Biochemist: The target is a family M41 peptidase from Actinokineospora.

Target sequence: MRTRHRHLTADWFGEGHDLDPDRLNVAFHEIGHLTVWETLPGARVLAVKVTGKGNGTEGLVHMRWPKNAPEIDRGYLVGRLAGSEADRLRCDQTGDRPDTAGWGHDMADFRRVRRQHEPSRQWTEAELRAEARRLLLAQLPRAQRRALQLARYGHLHT

Starting binder sequence: MKAEEIIEKLEKAPEKNIVSSSSKSGKLSAESLALMDQDLFIEILKKGKFKGLEVDADENMPPDEIQIKVVEKLEETGQIEKLRKLRKEVL

The two are predicted to dock like this:
């Protein structure tokens, strides 16, 4: 039986035992979005923030993006799923259960875009999640480092 | 700038805001609401028909700044909870 007094989140990041576990997890969730979205052509990162701790934690990724490019639509959807895929990837490796409280907004927005833009339905959710996971795995040490920075300072420089 | 002008300006912008916001409590701060996804924001404005919505914005103001000014106005006029409700409906 694993006890809750272990800081499983910080162990996985290799440091950050002085940081709130919820804040670290939310930070990594947001880095999931960032990792995918920042690779897309013409995308600009305006802000990456995390505030608060525990149940009061809020996270934010803010991008600016050219409209109406088909490759942007796919990348948008992959990135929308990348927050939850970051959480799943971390939890798969730590044995922890993911906190799904923040997933509903991402999924509702994912479904809204697919409902409104028929060409986006050509990709299955499973394909898009696999791409998000692949991109995260390819950059995992960097994603972990940026999540620590985000959680510690509340923002990344853009 | 009135609601119809705001919508037209956001729709015509060559770029759009893309935002992921999360909250463990489930309630976003006013700042986070202001930075919501631009396409979502447009849908909310169209559906909400907010009373007395007018903001001071120039032709070159970026979409995220316009969204901030709109939410500030909705706070001032007591319409922020209508915004929250419509966001849940549109999502």
């Amino acid at each position: 039986m694993r006890t809750r007094h272990r800081h499983l989140t910080a162990d996985w990041f290799g440091e950050g035992h002085d940081l709130d576990p919820d804040r670290l997890n939310v930070a990594f969730h947001e880095i999931g979005h960032l990792t995918v979205w920042e690779t897309l052509p013409g995308a600009r990162v305006l802000a990456v923030k995390v505030t608060g701790k525990g149940n009061g934690t809020e996270g934010l990724v803010h991008m600016r993006w050219p409209k109406n490019a088909p490759e942007i639509d796919r990348g948008y959807l992959v990135g929308r799923l990348a927050g939850s895929e970051a959480d799943r990837l971390r939890c798969d490796q730590t044995g922890d259960r993911p906190d799904t409280a923040g997933w509903g907004h991402d999924m509702a927005d994912f479904r809204r875009v697919r409902r409104q833009h028929e060409p986006s339905r050509q990709w299955t959710e499973a394909e898009l999640r696999a791409e998000a996971r692949r991109l995260l795995l390819a950059q995992l040490p960097r994603a972990q480092r940026r999540a620590l920075q985000l959680a510690r300072y509340g923002h990344l420089h853009t | 700038m009135k609601a119809e002008e705001i919508i037209e300006k956001l729709e015509k912008a060559p770029e759009k805001n893309i935002v992921s916001s999360s909250s463990k409590s489930g309630k976003l701060s006013a700042e986070s609401l202001a930075l919501m996804d631009q396409d979502l924001f447009i849908e909310i404005l169209k559906k909400g028909k907010f009373k007395g919505l007018e903001v001071d914005a120039d032709e070159n103001m970026p979409p995220d700044e316009i969204q901030i000014k709109v939410v500030e106005k909705l706070e001032e006029t007591g319409q922020i909870e209508k915004l929250r409700k419509l966001r849940k409906e549109v999502l």

Structural biologist: All structures and binding effects here are model predictions, not experimental findings.

Biochemist: What does Arg87 to Asn do, in the binder's fourth helix?

Structural biologist: Predicted binding is about the same. Arg87 hydrogen-bonds to the target's His105, which the shorter Asn only grazes, so that bond seems dispensable. The parent stays.

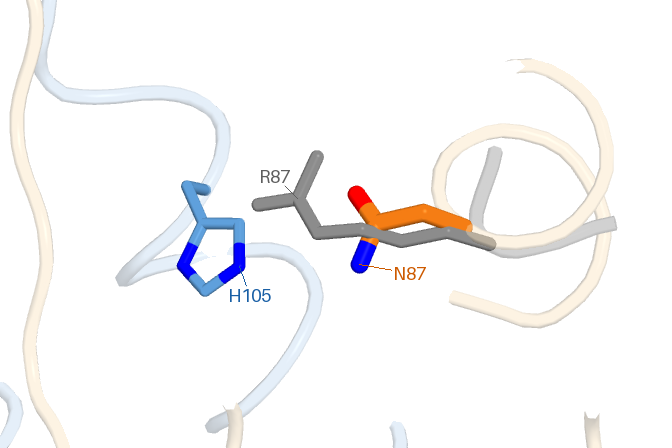
Arg87 to Asn beside target His105, with the old side chain gray, the new one orange and target residues blue. Dashes in these pictures mark polar contacts in a single prediction; the description keeps to bonds found in a majority of the models.

Biochemist: And Lys12 to Glu, in the first helix?

Structural biologist: The change is computed to be neutral and is left behind. Either residue only brushes the target's Lys67, probably too lightly for the charge to matter.

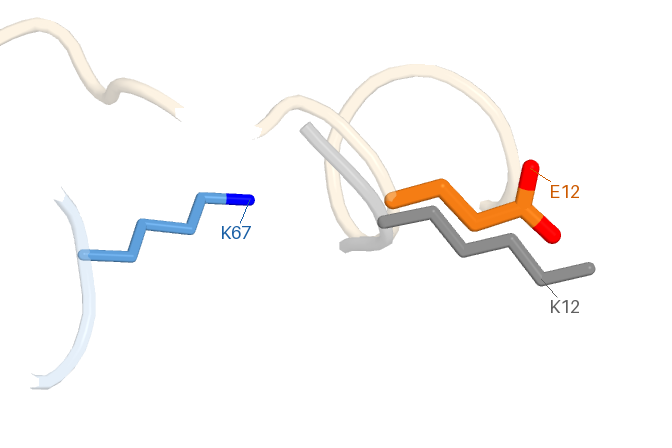
Lys12 to Glu, with target Lys67.

Biochemist: What about Lys27 to Arg, in a loop?

Structural biologist: It makes no real predicted difference. Lys27 skims the target's Glu58, and Arg finds no lasting partner. The binder's Leu91 gains a backbone hydrogen bond to target Arg115, but the parent is unchanged.

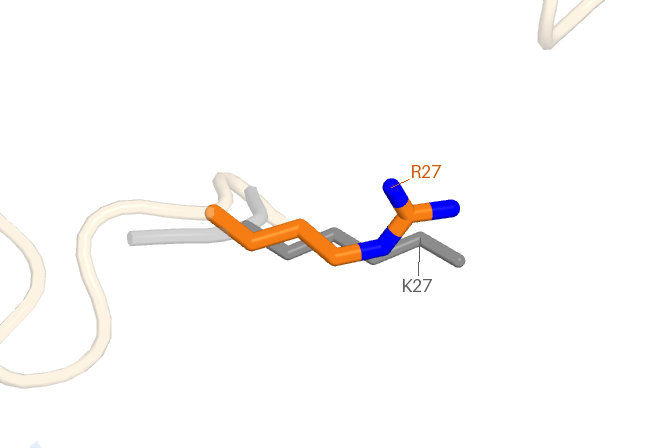
Lys27 to Arg, with no target residue near enough to draw.

Biochemist: How does Leu40 to Lys fare, in the second helix?

Structural biologist: That variant is a better predicted binder and becomes the parent. Leu40 rests against the target's Arg112. Lys keeps that contact and adds a salt bridge to target Asp109. It likely suits this site because its hydrocarbon stem can stand in for leucine while its charged tip reaches the acid.

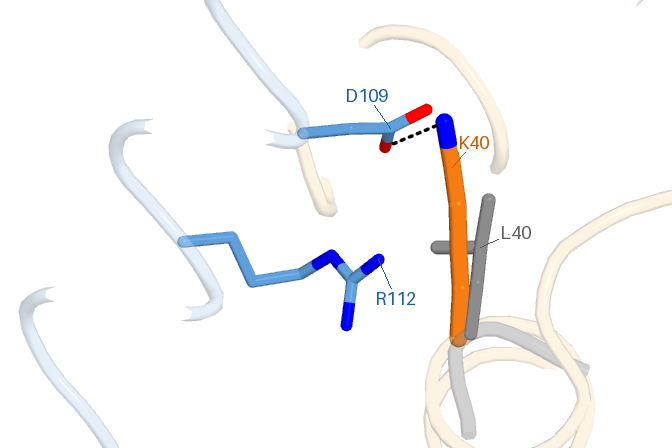
Leu40 to Lys, with target Asp109 and Arg112.

Biochemist: And Lys16 to Leu, in the binder's first strand?

Structural biologist: This is computed to be unfavorable, so Lys stays. Both residues pair backbones with the target's Trp65 and touch its Lys67, but Leu loses the packing against Trp65. The binder's Leu10 also loses its backbone hydrogen bond to Lys67. The longer, flexible lysine may lie against the tryptophan more easily than a branched side chain.

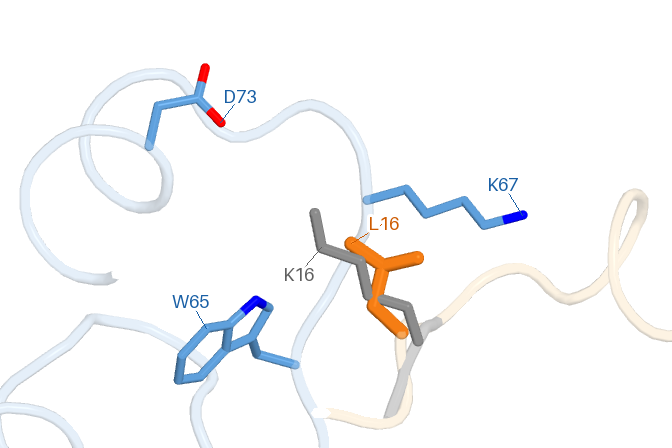
Lys16 to Leu, with target Trp65, Lys67 and Asp73.

Biochemist: What happens with Lys24 to Glu, in the loop after that strand?

Structural biologist: It is a far poorer predicted binder and is dropped. Lys24 nestles against the target's Asp22 and Asn55, pairs backbones with Thr57 and forms a salt bridge with Asp99. The variant cannot be placed reliably, so its contacts are unknown, but a carboxylate would plausibly be repelled by those aspartates.

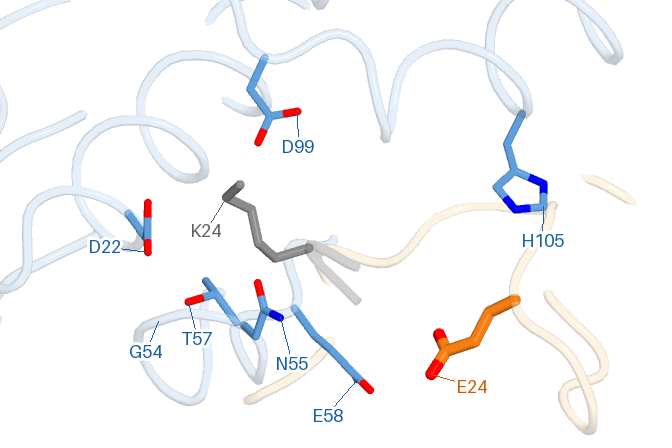
Lys24 to Glu, overlaid on the parent's pose, with target Asp22, Asn55, Thr57 and Asp99.

Biochemist: Back in the strand, what of Val19 to Phe?

Structural biologist: The change is computed to be favorable and is carried forward. Val19 lies against the target's His62, and its backbone hydrogen-bonds to Arg80. Phe keeps both and also reaches Leu60, so the ring probably helps by covering more nonpolar surface. Next door, the binder's Ser20 trades a hydrogen bond to target His33 for one to the Val61 backbone.

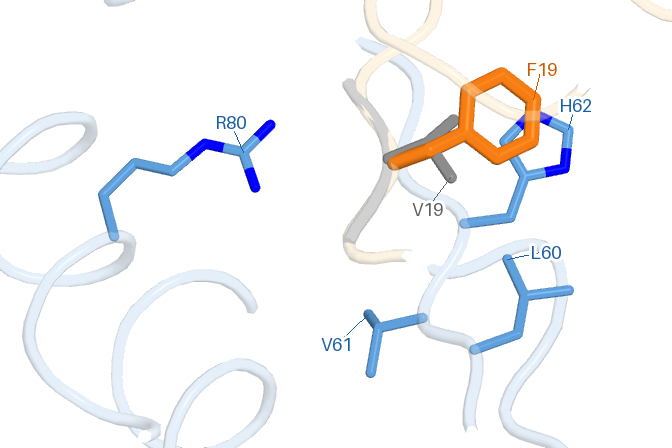
Val19 to Phe, with target Leu60, His62 and Arg80.

Biochemist: And its neighbor, Ile18 to Lys?

Structural biologist: That gives a poorer predicted binder, and Ile is retained. Ile18 sits against the target's aromatic cluster of Trp37, Trp65 and Tyr76, while pairing backbones with Met63. Lys keeps the other contacts but loses Trp37. Presumably it fills this hydrophobic site less well, and its charge is costly to bury.

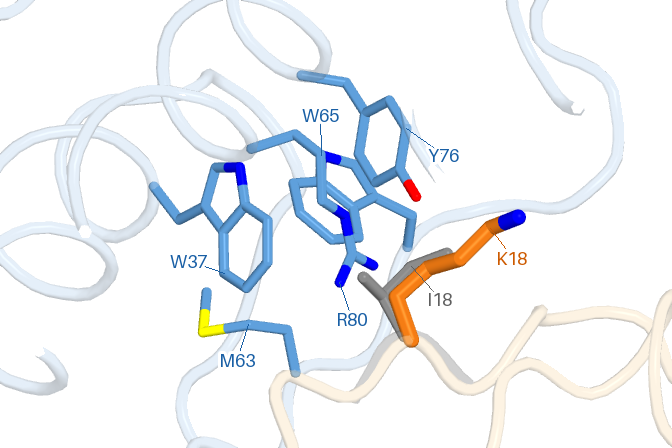
Ile18 to Lys, with target Trp37, Met63, Trp65 and Tyr76.

Biochemist: What does Ser20 to Gly do, just past the strand?

Structural biologist: It is computed to be unfavorable, so Ser remains. The serine hydrogen-bonds to the target's Glu30 and the backbone of Val61, and fits against His33, Trp37 and Val61. Gly keeps only the backbone pairing with Val61. Losing the hydroxyl and the packing likely explains the result, perhaps along with a looser chain.

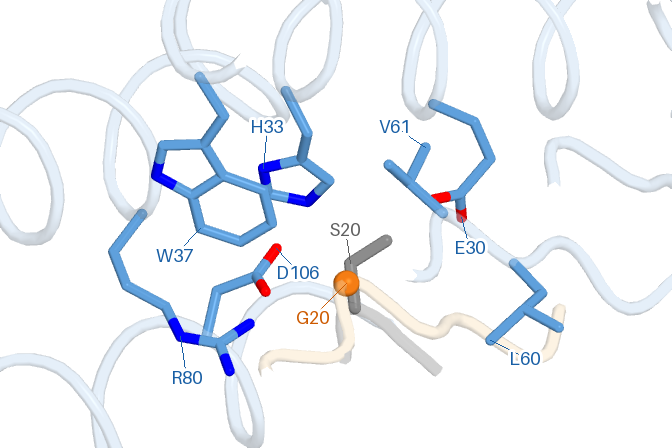
Ser20 to Gly, with target Glu30, His33, Trp37 and Val61.

Biochemist: How about Asp37 to Trp, in the loop before the second helix?

Structural biologist: The variant is a much poorer predicted binder and is set aside. Although it sits near the target's like-charged Asp109, Asp37 forms salt bridges with Arg80 and Arg112 and hydrogen-bonds to Tyr76. Trp exchanges these for packing on Tyr76 and Val113, apparently a poor substitute for pairing with the arginines.

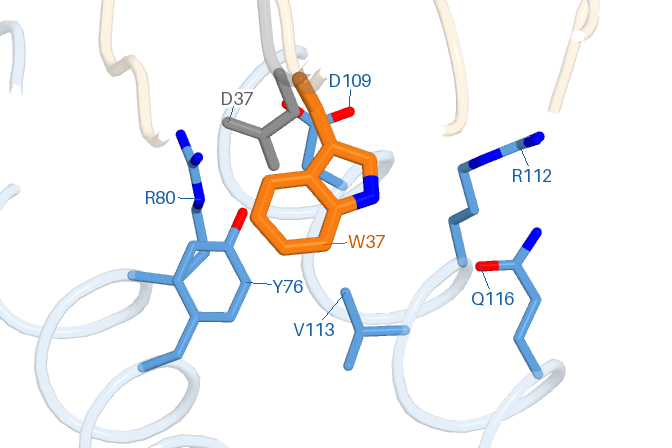
Asp37 to Trp, with target Tyr76, Arg80, Arg112 and Val113.

Biochemist: Returning to position 24, what about Lys24 to Tyr?

Structural biologist: This is computed to be strongly unfavorable, and Lys stays. In the current parent, Lys24 forms salt bridges with the target's Asp22 and Asp99, whereas the variant has no dependable binding mode. Since neutral Tyr fares badly too, repulsion cannot be the whole story. The site probably needs lysine's positive charge, its slender shape, or both.

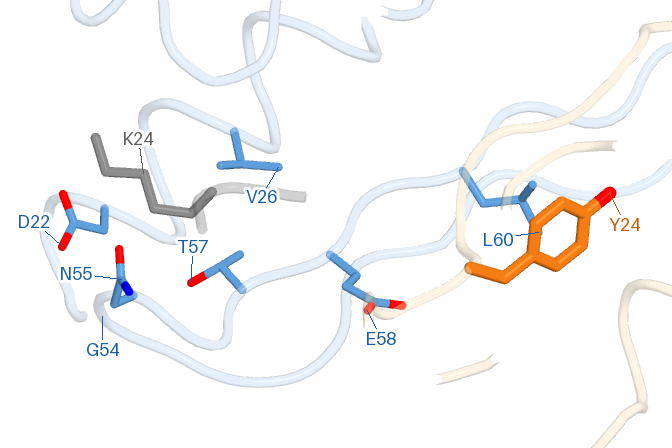
Lys24 to Tyr, overlaid on the parent's pose, with target Asp22, Asn55 and Thr57.

Biochemist: And Glu15 to Trp, at the start of the strand?

Structural biologist: It is a far poorer predicted binder, so the parent stands. Glu15 forms a salt bridge with the target's Arg44 and leans on Arg64 and Trp65. Trp keeps the packing and extends it to Pro66, but loses the salt bridge, which suggests that charge matters more here than added surface.

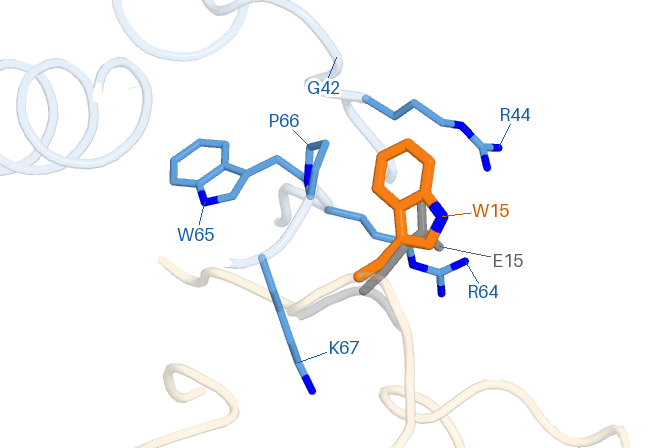
Glu15 to Trp, with target Arg44, Arg64, Trp65 and Pro66.

Biochemist: What comes of Asp39 to Asn, in the second helix?

Structural biologist: The change is computed to be unfavorable and is not kept. Both residues make only glancing contact with the target's Arg112, and hydrogen bonds elsewhere are both gained and lost, so the contacts offer no clear explanation. Weaker attraction to that arginine is one possibility.

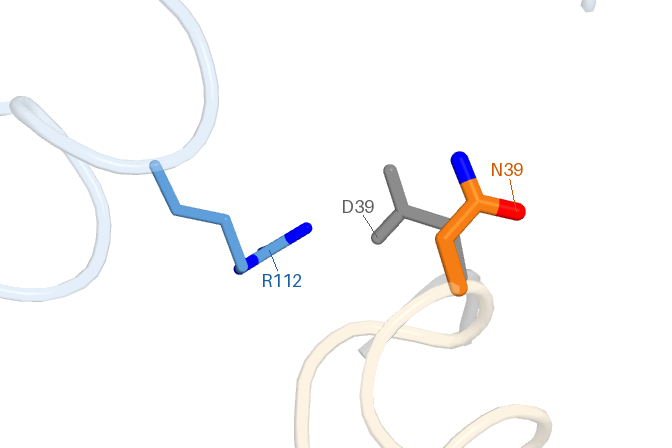
Asp39 to Asn, with target Arg112.

Biochemist: And Glu15 to Leu?

Structural biologist: This variant is also a much poorer predicted binder, and Glu remains. Like Trp, Leu touches the target's Arg64, Trp65 and Pro66 but cannot pair with Arg44. Hydrophobic residues of quite different sizes give the same outcome, pointing to the missing carboxylate rather than bulk.

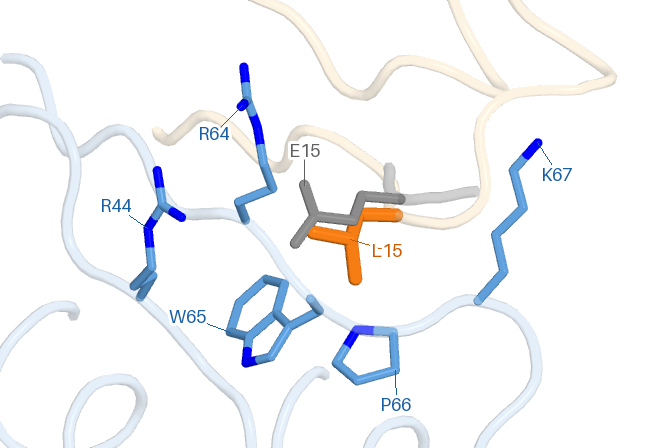
Glu15 to Leu, with target Arg44, Arg64, Trp65 and Pro66.

Biochemist: What about Ala13 to Asp, in the loop before the strand?

Structural biologist: This one is a better predicted binder and takes over as the parent. Ala13 offers only a backbone hydrogen bond to the target's Lys67. Asp keeps it and adds a salt bridge to target Arg64, which now also pairs with the binder's Glu15 while releasing the binder's Asp64. Another acid seems to suit this basic patch.

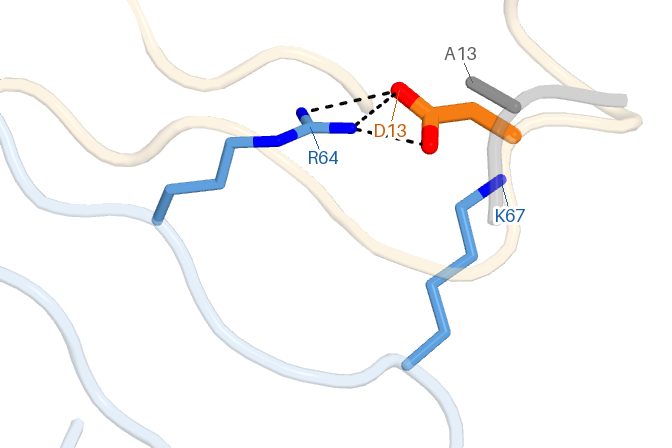
Ala13 to Asp, with target Arg64 and Lys67.

Biochemist: How does Ser29 to Tyr do, in the long loop after the strand?

Structural biologist: It is computed to be highly unfavorable and is discarded. Ser29 hydrogen-bonds to the target's Glu58 through both backbone and side chain. The variant's position on the target is too uncertain to read contacts from, but a bulky ring may be unable to reproduce that close fit.

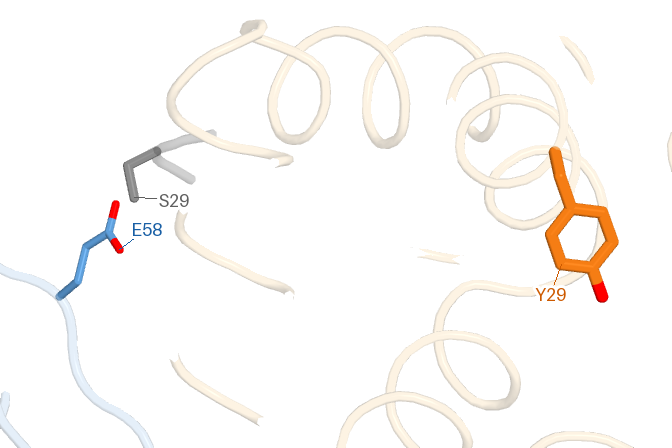
Ser29 to Tyr, overlaid on the parent's pose, with target Glu58.

Biochemist: And Phe19 to Asn?

Structural biologist: The result is a poorer predicted binder, so Phe stays. Asn keeps the contact with the target's His62 and the backbone bond to Arg80, but loses Leu60. Val also misses Leu60, which supports the idea that reaching it is the ring's advantage.

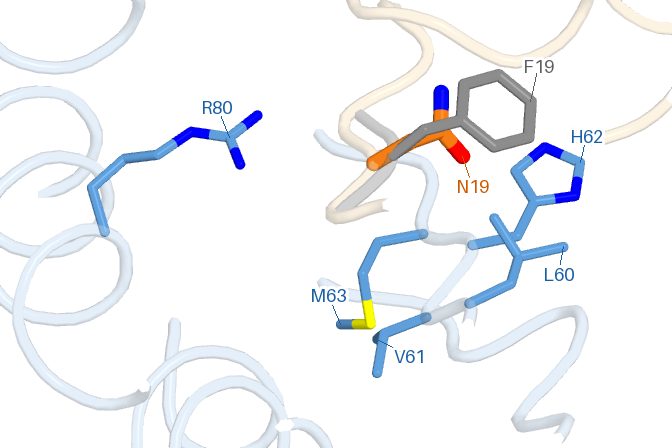
Phe19 to Asn, with target Leu60, His62 and Arg80.

Biochemist: Which design comes out best overall?

Structural biologist: The one combining Leu40 to Lys, Val19 to Phe and Ala13 to Asp. It is a far better predicted binder than the starting design, and its interface is modelled with confidence.

Final binder sequence: MKAEEIIEKLEKDPEKNIFSSSSKSGKLSAESLALMDQDKFIEILKKGKFKGLEVDADENMPPDEIQIKVVEKLEETGQIEKLRKLRKEVL

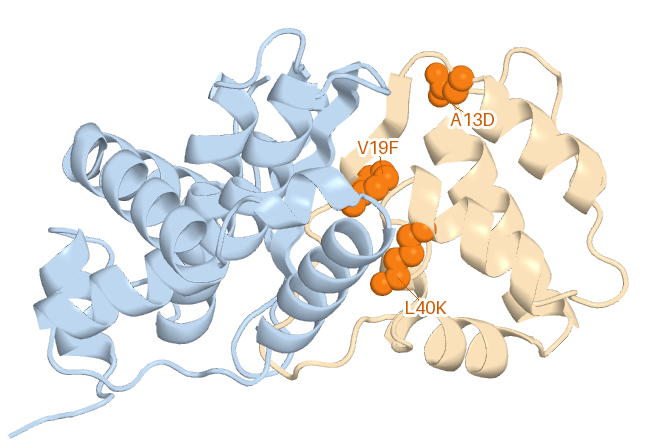
The whole final complex, with the target pale blue, the binder pale orange and side chains that differ from the start as orange spheres.

Biochemist: So what does this target want from a binder?

Structural biologist: The predictions favor a strand and adjoining loop that pair backbones with the target's Val61, Met63 and Trp65. Along that stretch, they prefer Lys16 against Trp65, hydrophobic Ile18 in the aromatic cluster, a ring at position 19 over Leu60 and His62, and a small hydroxyl at position 20 by Glu30. Ser29 provides another small hydrogen-bonding side chain, for Glu58.

Around this core, they favor matched charges. Binder acids at 13 and 15 face the target's Arg64 and Arg44, Asp37 meets Arg80 and Arg112, and Asp39 also pairs with Arg112 in the final model. Lysines at 24 and 40 meet the target's Asp99 and Asp109, respectively. Binder positions 12, 27 and 87 tolerate the changes tried.

The predictions argue against trading the charges at 15, 24 or 37 for hydrophobic bulk, reversing the charge at 24, putting a charge at 18, stripping the side chain from 20 or placing a large ring at 29.